A protein surface that mixes charged and greasy side chains poses an awkward problem. A binder has to cover the hydrophobic groups while supplying partners for any polar groups that it shields from water. The site considered here, on a transcription-repair coupling factor from Verrucomicrobiota (possibly a single domain of it), is such a surface, with acidic and basic residues lying close to isoleucines and valines.

Target sequence: MLVHTVYFYLKPEISESEKAQFVKQVKTLEKIETVRSFYVGTPAATPDRPVIRKDYSVALTVVLDDLEGHDIYQVHQIHKDFIANNNHLWAEVVIYDAN

The starting binder is an antibody Fv: VH: EVQLQESGPSLVKPSQTLSLTCSVTGDAISVYRWSWIRKFPGNKLEYMGYINVGGSTDYHPSLKSRISITRDTSKNQYYLQLNSVTTEDTATYYCASTRLEVWGAGTTVTVSS VL: DIVLTQSPATLSVTPGDSVSLSCRASQSVSIFLHWYQQKSHESPRLLIKYATKSVSGIPSRFSGSGSGTDFTLSINSVETEDFGMYFCQQSNYYPATFGGGTKLEIK

Computed backbone of the complex, before any changes:
Amino acid sequence: MLVHTVYFYLKPEISESEKAQFVKQVKTLEKIETVRSFYVGTPAATPDRPVIRKDYSVALTVVLDDLEGHDIYQVHQIHKDFIANNNHLWAEVVIYDAN
Amino acid sequence: EVQLQESGPSLVKPSQTLSLTCSVTGDAISVYRWSWIRKFPGNKLEYMGYINVGGSTDYHPSLKSRISITRDTSKNQYYLQLNSVTTEDTATYYCASTRLEVWGAGTTVTVSS
Amino acid sequence: DIVLTQSPATLSVTPGDSVSLSCRASQSVSIFLHWYQQKSHESPRLLIKYATKSVSGIPSRFSGSGSGTDFTLSINSVETEDFGMYFCQQSNYYPATFGGGTKLEIK
């Protein structure tokens, strides 16, 4: 089992409605066959603390079958379409993969 | 090893609801994605949809107005419900594991008056 | 939906022959093409995954090749237990779609 966590930093000129549409696009990634569970959200209103990062726009957590499942996820057409249609929206992407 | 077995009625009348059970042994259903597929007379296969670990579902676009996939993790079973059936829903129904690697033997459902 | 066209529809052979079954996709499915065998009154059995990858417990006489739109399942030296239906399935696009099948029968 592999946990794939992604933090999207959208460009500052992206509106709230464009961000909402981006979240809908992120949700399409759940259809990829190696996805076990899937969560997308925005920074929660937890109290500010130095160790809490709230500067990202959208967070994605994907639980995948294994390393092979991750490689399949990366080359899948849904993933390619997501990147091609949306990569102009973000300034930075930070990824943490754990197993 | 994982084994799947479908169960339910073999005959359903038009306009009624088709309800099927998939019983799973050899692994817990709570940790994987599970699917339903059907095979029509004439050997045409159709992927119907899945249920994920968190309980989220997705369905074939042509079915999403009348299909439901649910589960009971305590019984290690997941279910298909297809509403408002017609004779065109006559098929052999299969449950299948993640990535369609392991299939049940299938159960044939006839929709007829 | 992605259409998978299998040919021939029926293939009549003698045990010991080597055969190739074709699956052609209406648009590229990359490596996301899988092969199944189904005998009468049995569950479908996965033979080859991701175009070329072997499956544990499947005899080595089964192999797959191709990528993109054109895929082949090869059976070297057909055995009597190999007769039945063979179908391909793509998973590059949602929903998954299946070919119409090739019946492998004794000549």

Residues are numbered sequentially along each chain, without an antibody numbering scheme. Every structure and outcome below reflects how a predictive model sees the interface, and none comes from an experiment.

At the outset, the heavy chain faces the target stretch from E30 to R36 and reaches D65. The light chain meets the target's E68 and the region from I72 to Q77, and shares K31 and E33 with the heavy chain. Each design is compared with the parent sequence, the best found up to that point.

## Design 1: light-chain Y94L

Light-chain Y94, in CDR-L3, rests against the target's K31. Changing it to leucine is predicted to be beneficial, and Y94L enters the parent sequence.

The leucine keeps the K31 contact and also reaches the target's I78, although heavy-chain V53 loses touch with the target's S37. A branched aliphatic side chain probably fits well between an isoleucine and the hydrocarbon stem of a lysine.

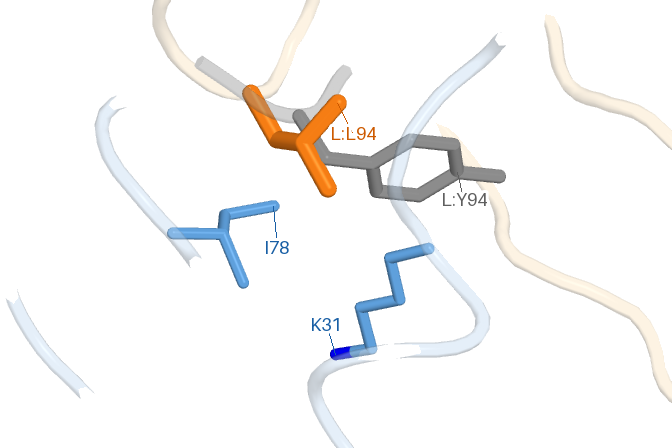
Light-chain Y94L beside target K31 and I78, with the old side chain in gray, the new one in orange and target residues in blue. The close-ups each come from a single predicted structure, whose polar contacts are dashed; some don't hold up in repeat predictions, and the text doesn't count them.

## Design 2: light-chain Y50P

In CDR-L2, light-chain Y50 hydrogen-bonds to the target's E33 and lies against both E33 and I72. With proline here, predicted affinity falls sharply, and the tyrosine stays.

Proline makes no lasting target contact, and a new hydrogen bond from heavy-chain R33 to the target's V35 backbone does not compensate. The likely cost is the loss of a side chain that serves a carboxylate and a hydrophobic neighbor at once.

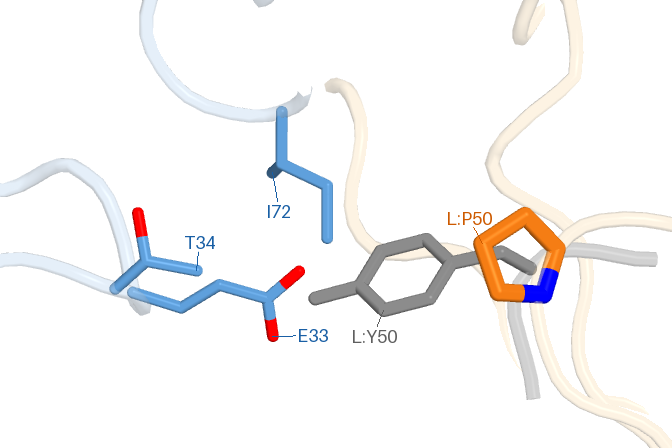
Light-chain Y50P with target E33, T34 and I72.

## Design 3: heavy-chain V31N+Y50R, light-chain Y93K

Heavy-chain V31 (CDR-H1) grazes the target's R36, heavy-chain Y50 (CDR-H2) grazes K31, and light-chain Y93 (CDR-L3) leans on Q77. The combination ranks worse and is set aside.

The arginine hydrogen-bonds to the target's K31 backbone, but neither the asparagine nor the lysine holds a contact. Heavy-chain R33 trades the K31 backbone for that of V35, while heavy-chain N52 loses its bond to E30 and V53 its packing on R36. The losses seem to outweigh the gains, though no single change can be blamed.

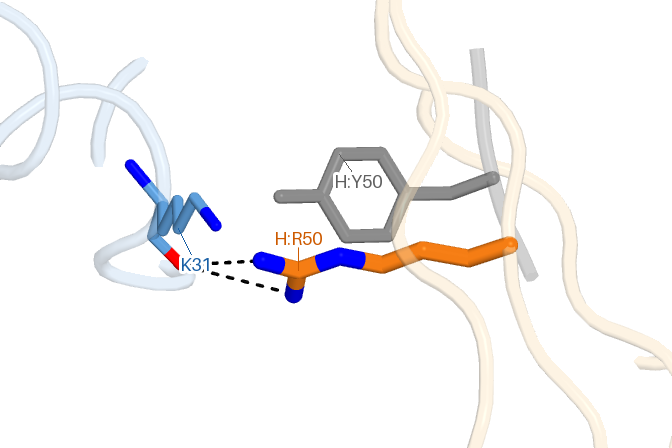
Heavy-chain Y50R with target K31.

## Design 4: light-chain F32W

Light-chain F32, in CDR-L1, sits against the target's I72, V75 and H76. Tryptophan is predicted to be strongly deleterious, so phenylalanine remains.

The larger ring keeps I72 and H76, leaves V75, and spreads onto the target's I32, E33 and T34. Meanwhile, light-chain Y50 loses both its hydrogen bond and its packing with E33. The tryptophan appears to crowd out its neighbor, showing how a residue can touch more of the target yet harm the interface.

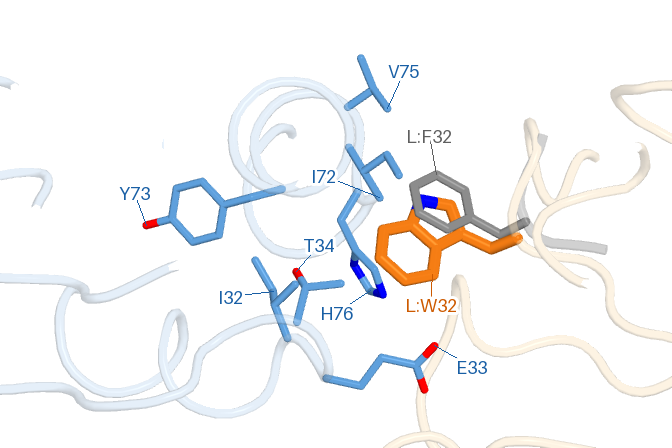
Light-chain F32W with target I32, E33, T34, I72, Y73, V75 and H76.

## Design 5: heavy-chain R99I, light-chain Y93F+L94E

Heavy-chain R99, in CDR-H3, touches the target's E33 and forms a salt bridge with D65. Light-chain Y93 contacts Q77, and L94 contacts K31 and I78. Together the changes are predicted to be neutral, and none is kept.

The isoleucine retains E33 but cannot pair with D65, and the phenylalanine still meets Q77. The glutamate gives up I78 while forming a salt bridge with K31. Heavy-chain N52 also loses its bond to E30. Gains and losses may cancel, or each may be small.

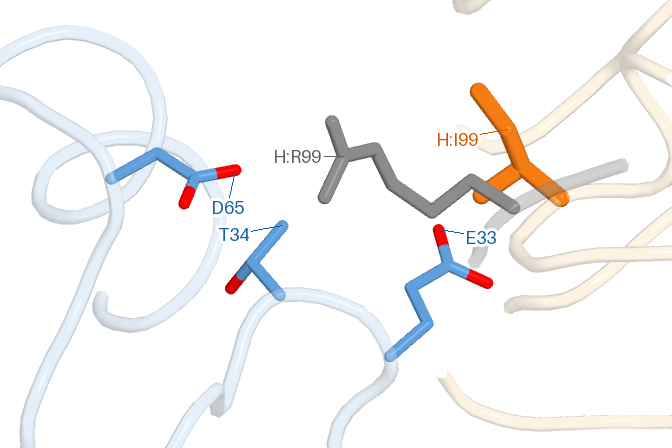
Heavy-chain R99I with target E33, T34 and D65.

## Design 6: heavy-chain R99K

Here the arginine that contacts the target's E33 and D65 becomes lysine, with no other change. Predicted affinity holds about level, leaving the parent sequence as it is.

Lysine reproduces both the packing and the salt bridge, suggesting that arginine's guanidinium group offers no special advantage.

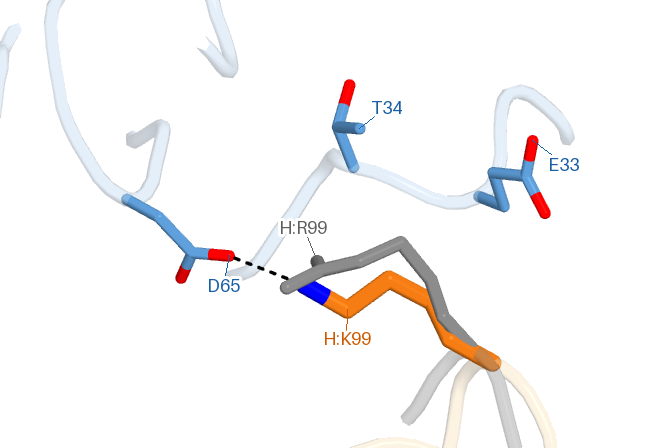
Heavy-chain R99K with target E33, T34 and D65.

## Design 7: light-chain Y50N

Asparagine replaces the light-chain tyrosine that bonds to the target's E33 and covers I72. This design ranks far worse and is dropped.

The modelled complex is too uncertain for its contacts to be read. Asparagine can donate hydrogen bonds, but plausibly lacks the reach and broad surface of tyrosine.

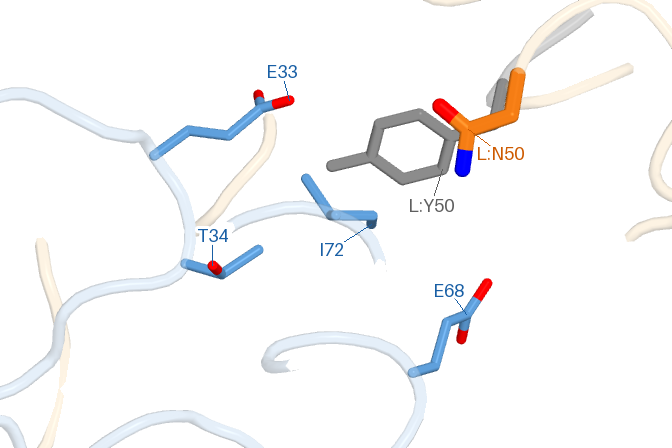
Light-chain Y50N with target E33, T34, E68 and I72.

## Design 8: heavy-chain N52S+T98D+R99K

Heavy-chain N52, in CDR-H2, touches and hydrogen-bonds to the target's E30. In CDR-H3, T98 brushes E33, and R99 contacts E33 and D65. Predicted affinity rises, and all three changes join the parent sequence.

Serine keeps the E30 hydrogen bond with less packing, and lysine keeps the arginine's contacts. The aspartate lies near the target's D65, a meeting of like charges that would normally be unfavorable. These contacts do not explain the gain. Since R99K alone is neutral, the other changes probably contribute, but their roles cannot be separated.

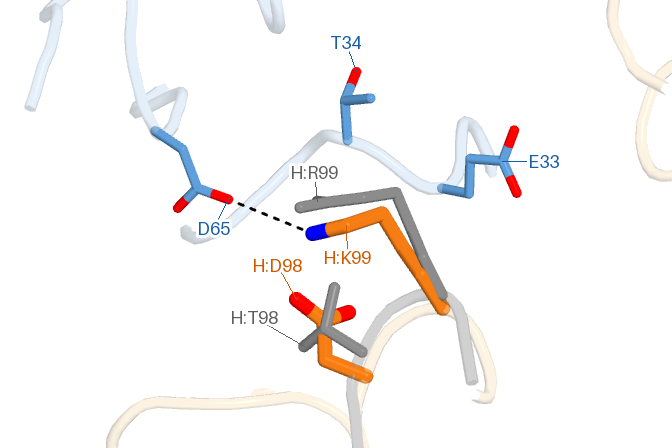
Heavy-chain R99K and T98D with target E33, T34 and D65.

## Design 9: heavy-chain S52N+S56T, light-chain Y50S

Heavy-chain S52 and S56, both in CDR-H2, hydrogen-bond to the target's E30, while light-chain Y50 engages E33 and I72. The result is a steep fall in predicted affinity, and the changes are discarded.

Both new heavy-chain residues still bond to E30. The light-chain serine, however, only skims I72, and heavy-chain K99 also comes away from E33. Y50S is not tested alone, but the other replacements of this tyrosine make it the leading suspect.

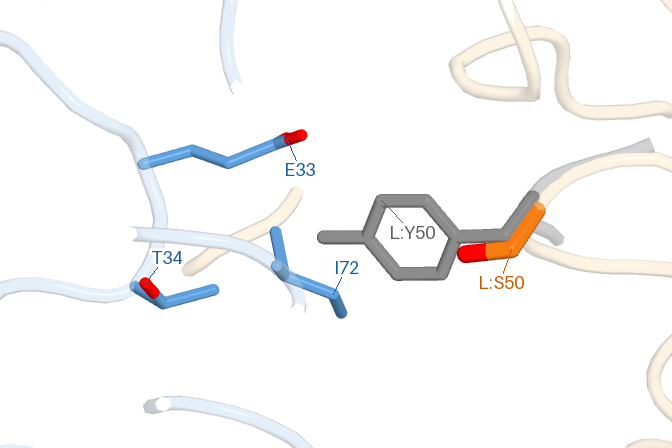
Light-chain Y50S with target E33, T34 and I72.

## Design 10: heavy-chain Y32F

Heavy-chain Y32, in CDR-H1, lies against the target's R36. Removing its hydroxyl is predicted to be neutral, and the parent sequence keeps tyrosine.

Phenylalanine makes only a glancing contact with R36. In this arrangement, the hydroxyl apparently contributes little.

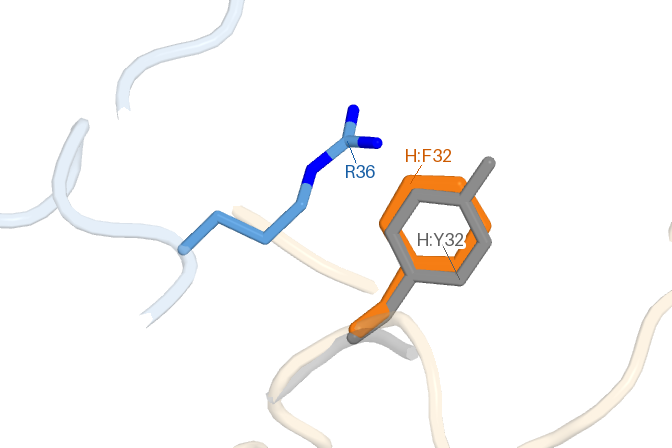
Heavy-chain Y32F with target R36.

## Design 11: heavy-chain I29E

Heavy-chain I29, also in CDR-H1, has no persistent contact with the target. The glutamate variant ranks better and becomes the parent sequence.

E29 itself only brushes the target's R36, but its surroundings change. Heavy-chain Y32 now hydrogen-bonds to the target's E33 backbone and packs against T34 and V35. Heavy-chain D98 no longer sits close to D65, and V53 leaves R36. The benefit is probably indirect, with a shift in the loop or the docking seating Y32 better and easing charge repulsion.

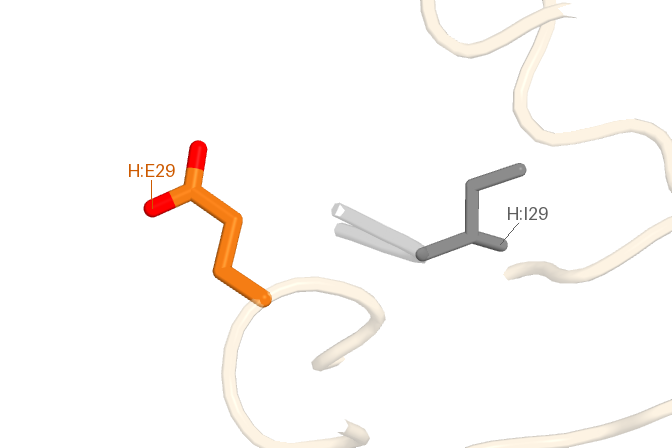
Heavy-chain I29E, with the previous binder overlaid on the new pose and no target residue near enough to be drawn.

## Design 12: light-chain L94K

Light-chain L94 spans the target's K31 and I78. Lysine is predicted to be deleterious, so leucine is retained.

The lysine still touches I78 but loses K31, despite a new hydrogen bond nearby between light-chain Y93 and the target's Q77. Repulsion between the lysines is a likely cause, consistent with glutamate pairing with K31 in design 5.

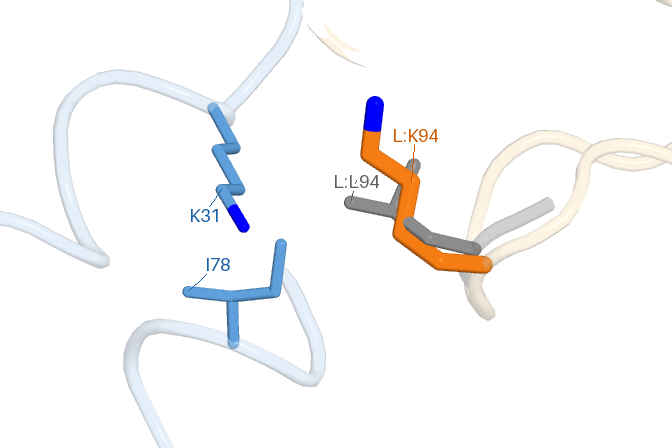
Light-chain L94K with target K31 and I78.

## Design 13: heavy-chain Y32G+S52N, light-chain A96K

Heavy-chain Y32 now bonds to the target's E33 backbone and covers T34, V35 and R36. Heavy-chain S52 has only slight contact with E30, and light-chain A96, in CDR-L3, has no steady partner. Predicted affinity falls, and the parent sequence stands.

The asparagine hydrogen-bonds to E30 and the lysine forms a salt bridge with E33. Yet glycine leaves just a faint R36 contact, and light-chain Y50 stops packing on E33. The new polar pairs apparently cannot repay the lost aromatic contacts, though the individual effects are unresolved.

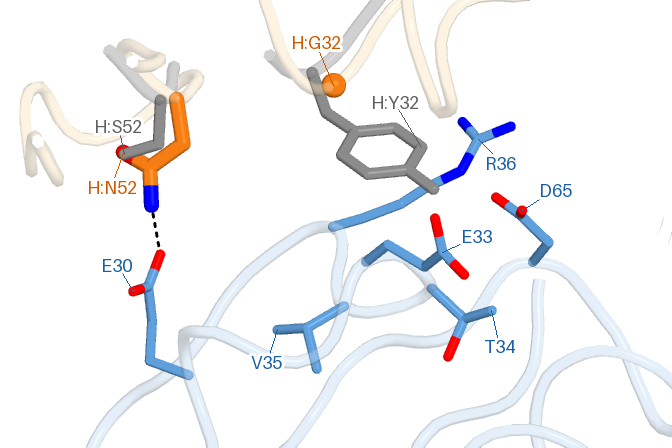
Heavy-chain Y32G and S52N with target E30, E33, T34, V35, R36 and D65.

## Design 14: heavy-chain Y32I

The same tyrosine, which lies along the target from E33 to R36, changes to isoleucine on its own. The design ranks worse and is not carried forward.

Isoleucine holds only R36, losing the backbone hydrogen bond and the packing on T34 and V35. Hydrophobic bulk alone seems insufficient. The neutral Y32F result does not conflict with this, because it comes before I29E gives the tyrosine these contacts.

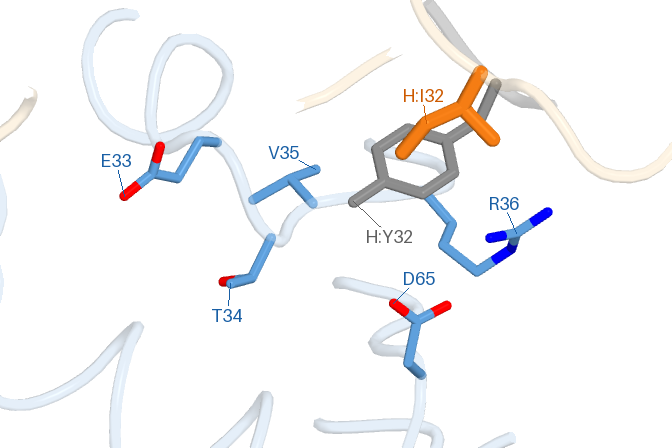
Heavy-chain Y32I with target E33, T34, V35, R36 and D65.

## Design 15: heavy-chain S52H

Heavy-chain S52 sits at the fringe of the target's E30. Histidine leaves predicted affinity essentially unchanged, and serine stays.

The histidine hydrogen-bonds to the target backbone at V35 and R36, while heavy-chain D58 loses its packing against K31. The exchange may be roughly even.

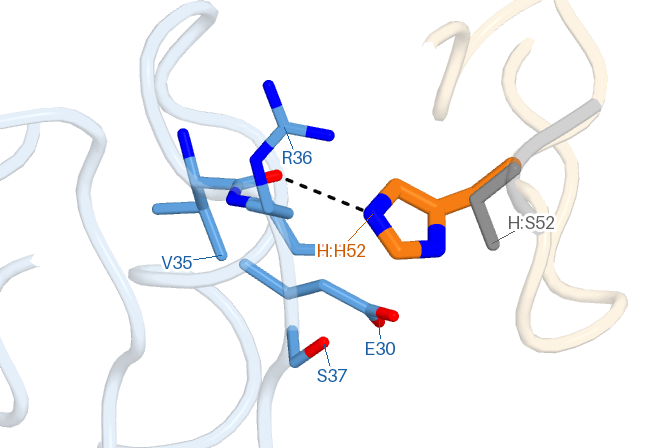
Heavy-chain S52H with target E30, V35, R36 and S37.

## What the predictions favor

The best design overall is design 11, which carries heavy-chain I29E+N52S+T98D+R99K and light-chain Y94L. It ranks far better than the starting antibody, and its interface is predicted with confidence.

Final sequence: VH: EVQLQESGPSLVKPSQTLSLTCSVTGDAESVYRWSWIRKFPGNKLEYMGYISVGGSTDYHPSLKSRISITRDTSKNQYYLQLNSVTTEDTATYYCASDKLEVWGAGTTVTVSS VL: DIVLTQSPATLSVTPGDSVSLSCRASQSVSIFLHWYQQKSHESPRLLIKYATKSVSGIPSRFSGSGSGTDFTLSINSVETEDFGMYFCQQSNYLPATFGGGTKLEIK

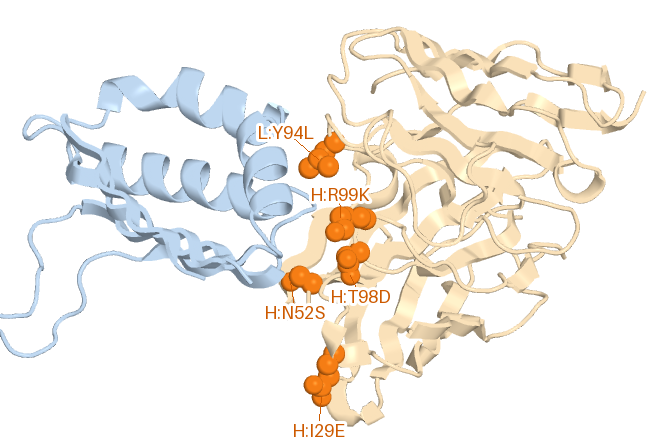
The final complex, with the target in pale blue, the binder in pale orange and side chains that differ from the start as orange spheres.

The predictions favor well-fitted aromatic residues around the target's E33 and I72. Light-chain position 50 calls for tyrosine, which offers both a hydrogen bond and a packing surface. Light-chain position 32 suits phenylalanine, against I72, V75 and H76. With heavy-chain E29 present, heavy-chain position 32 favors tyrosine along the target's E33 to R36. At light-chain position 94, leucine bridges K31 and I78.

Polar contacts complete the modelled interface. Heavy-chain R33 bonds to the target backbone from E30 to I32, S56 bonds to E30, and D58 pairs with K31. Light-chain K53 pairs with E68, S91 bonds to E33 and H76, and N92 bonds to the Q77 backbone. None of these is tested alone. Heavy-chain position 99 accepts lysine or arginine opposite D65, and position 52 accepts serine or histidine.

The predictions argue against shrinking light-chain Y50, enlarging light-chain F32, placing a positive charge at light-chain 94, or stripping the ring from heavy-chain Y32. An extra salt bridge or hydrogen bond is unlikely to help if it comes at the expense of those aromatic contacts.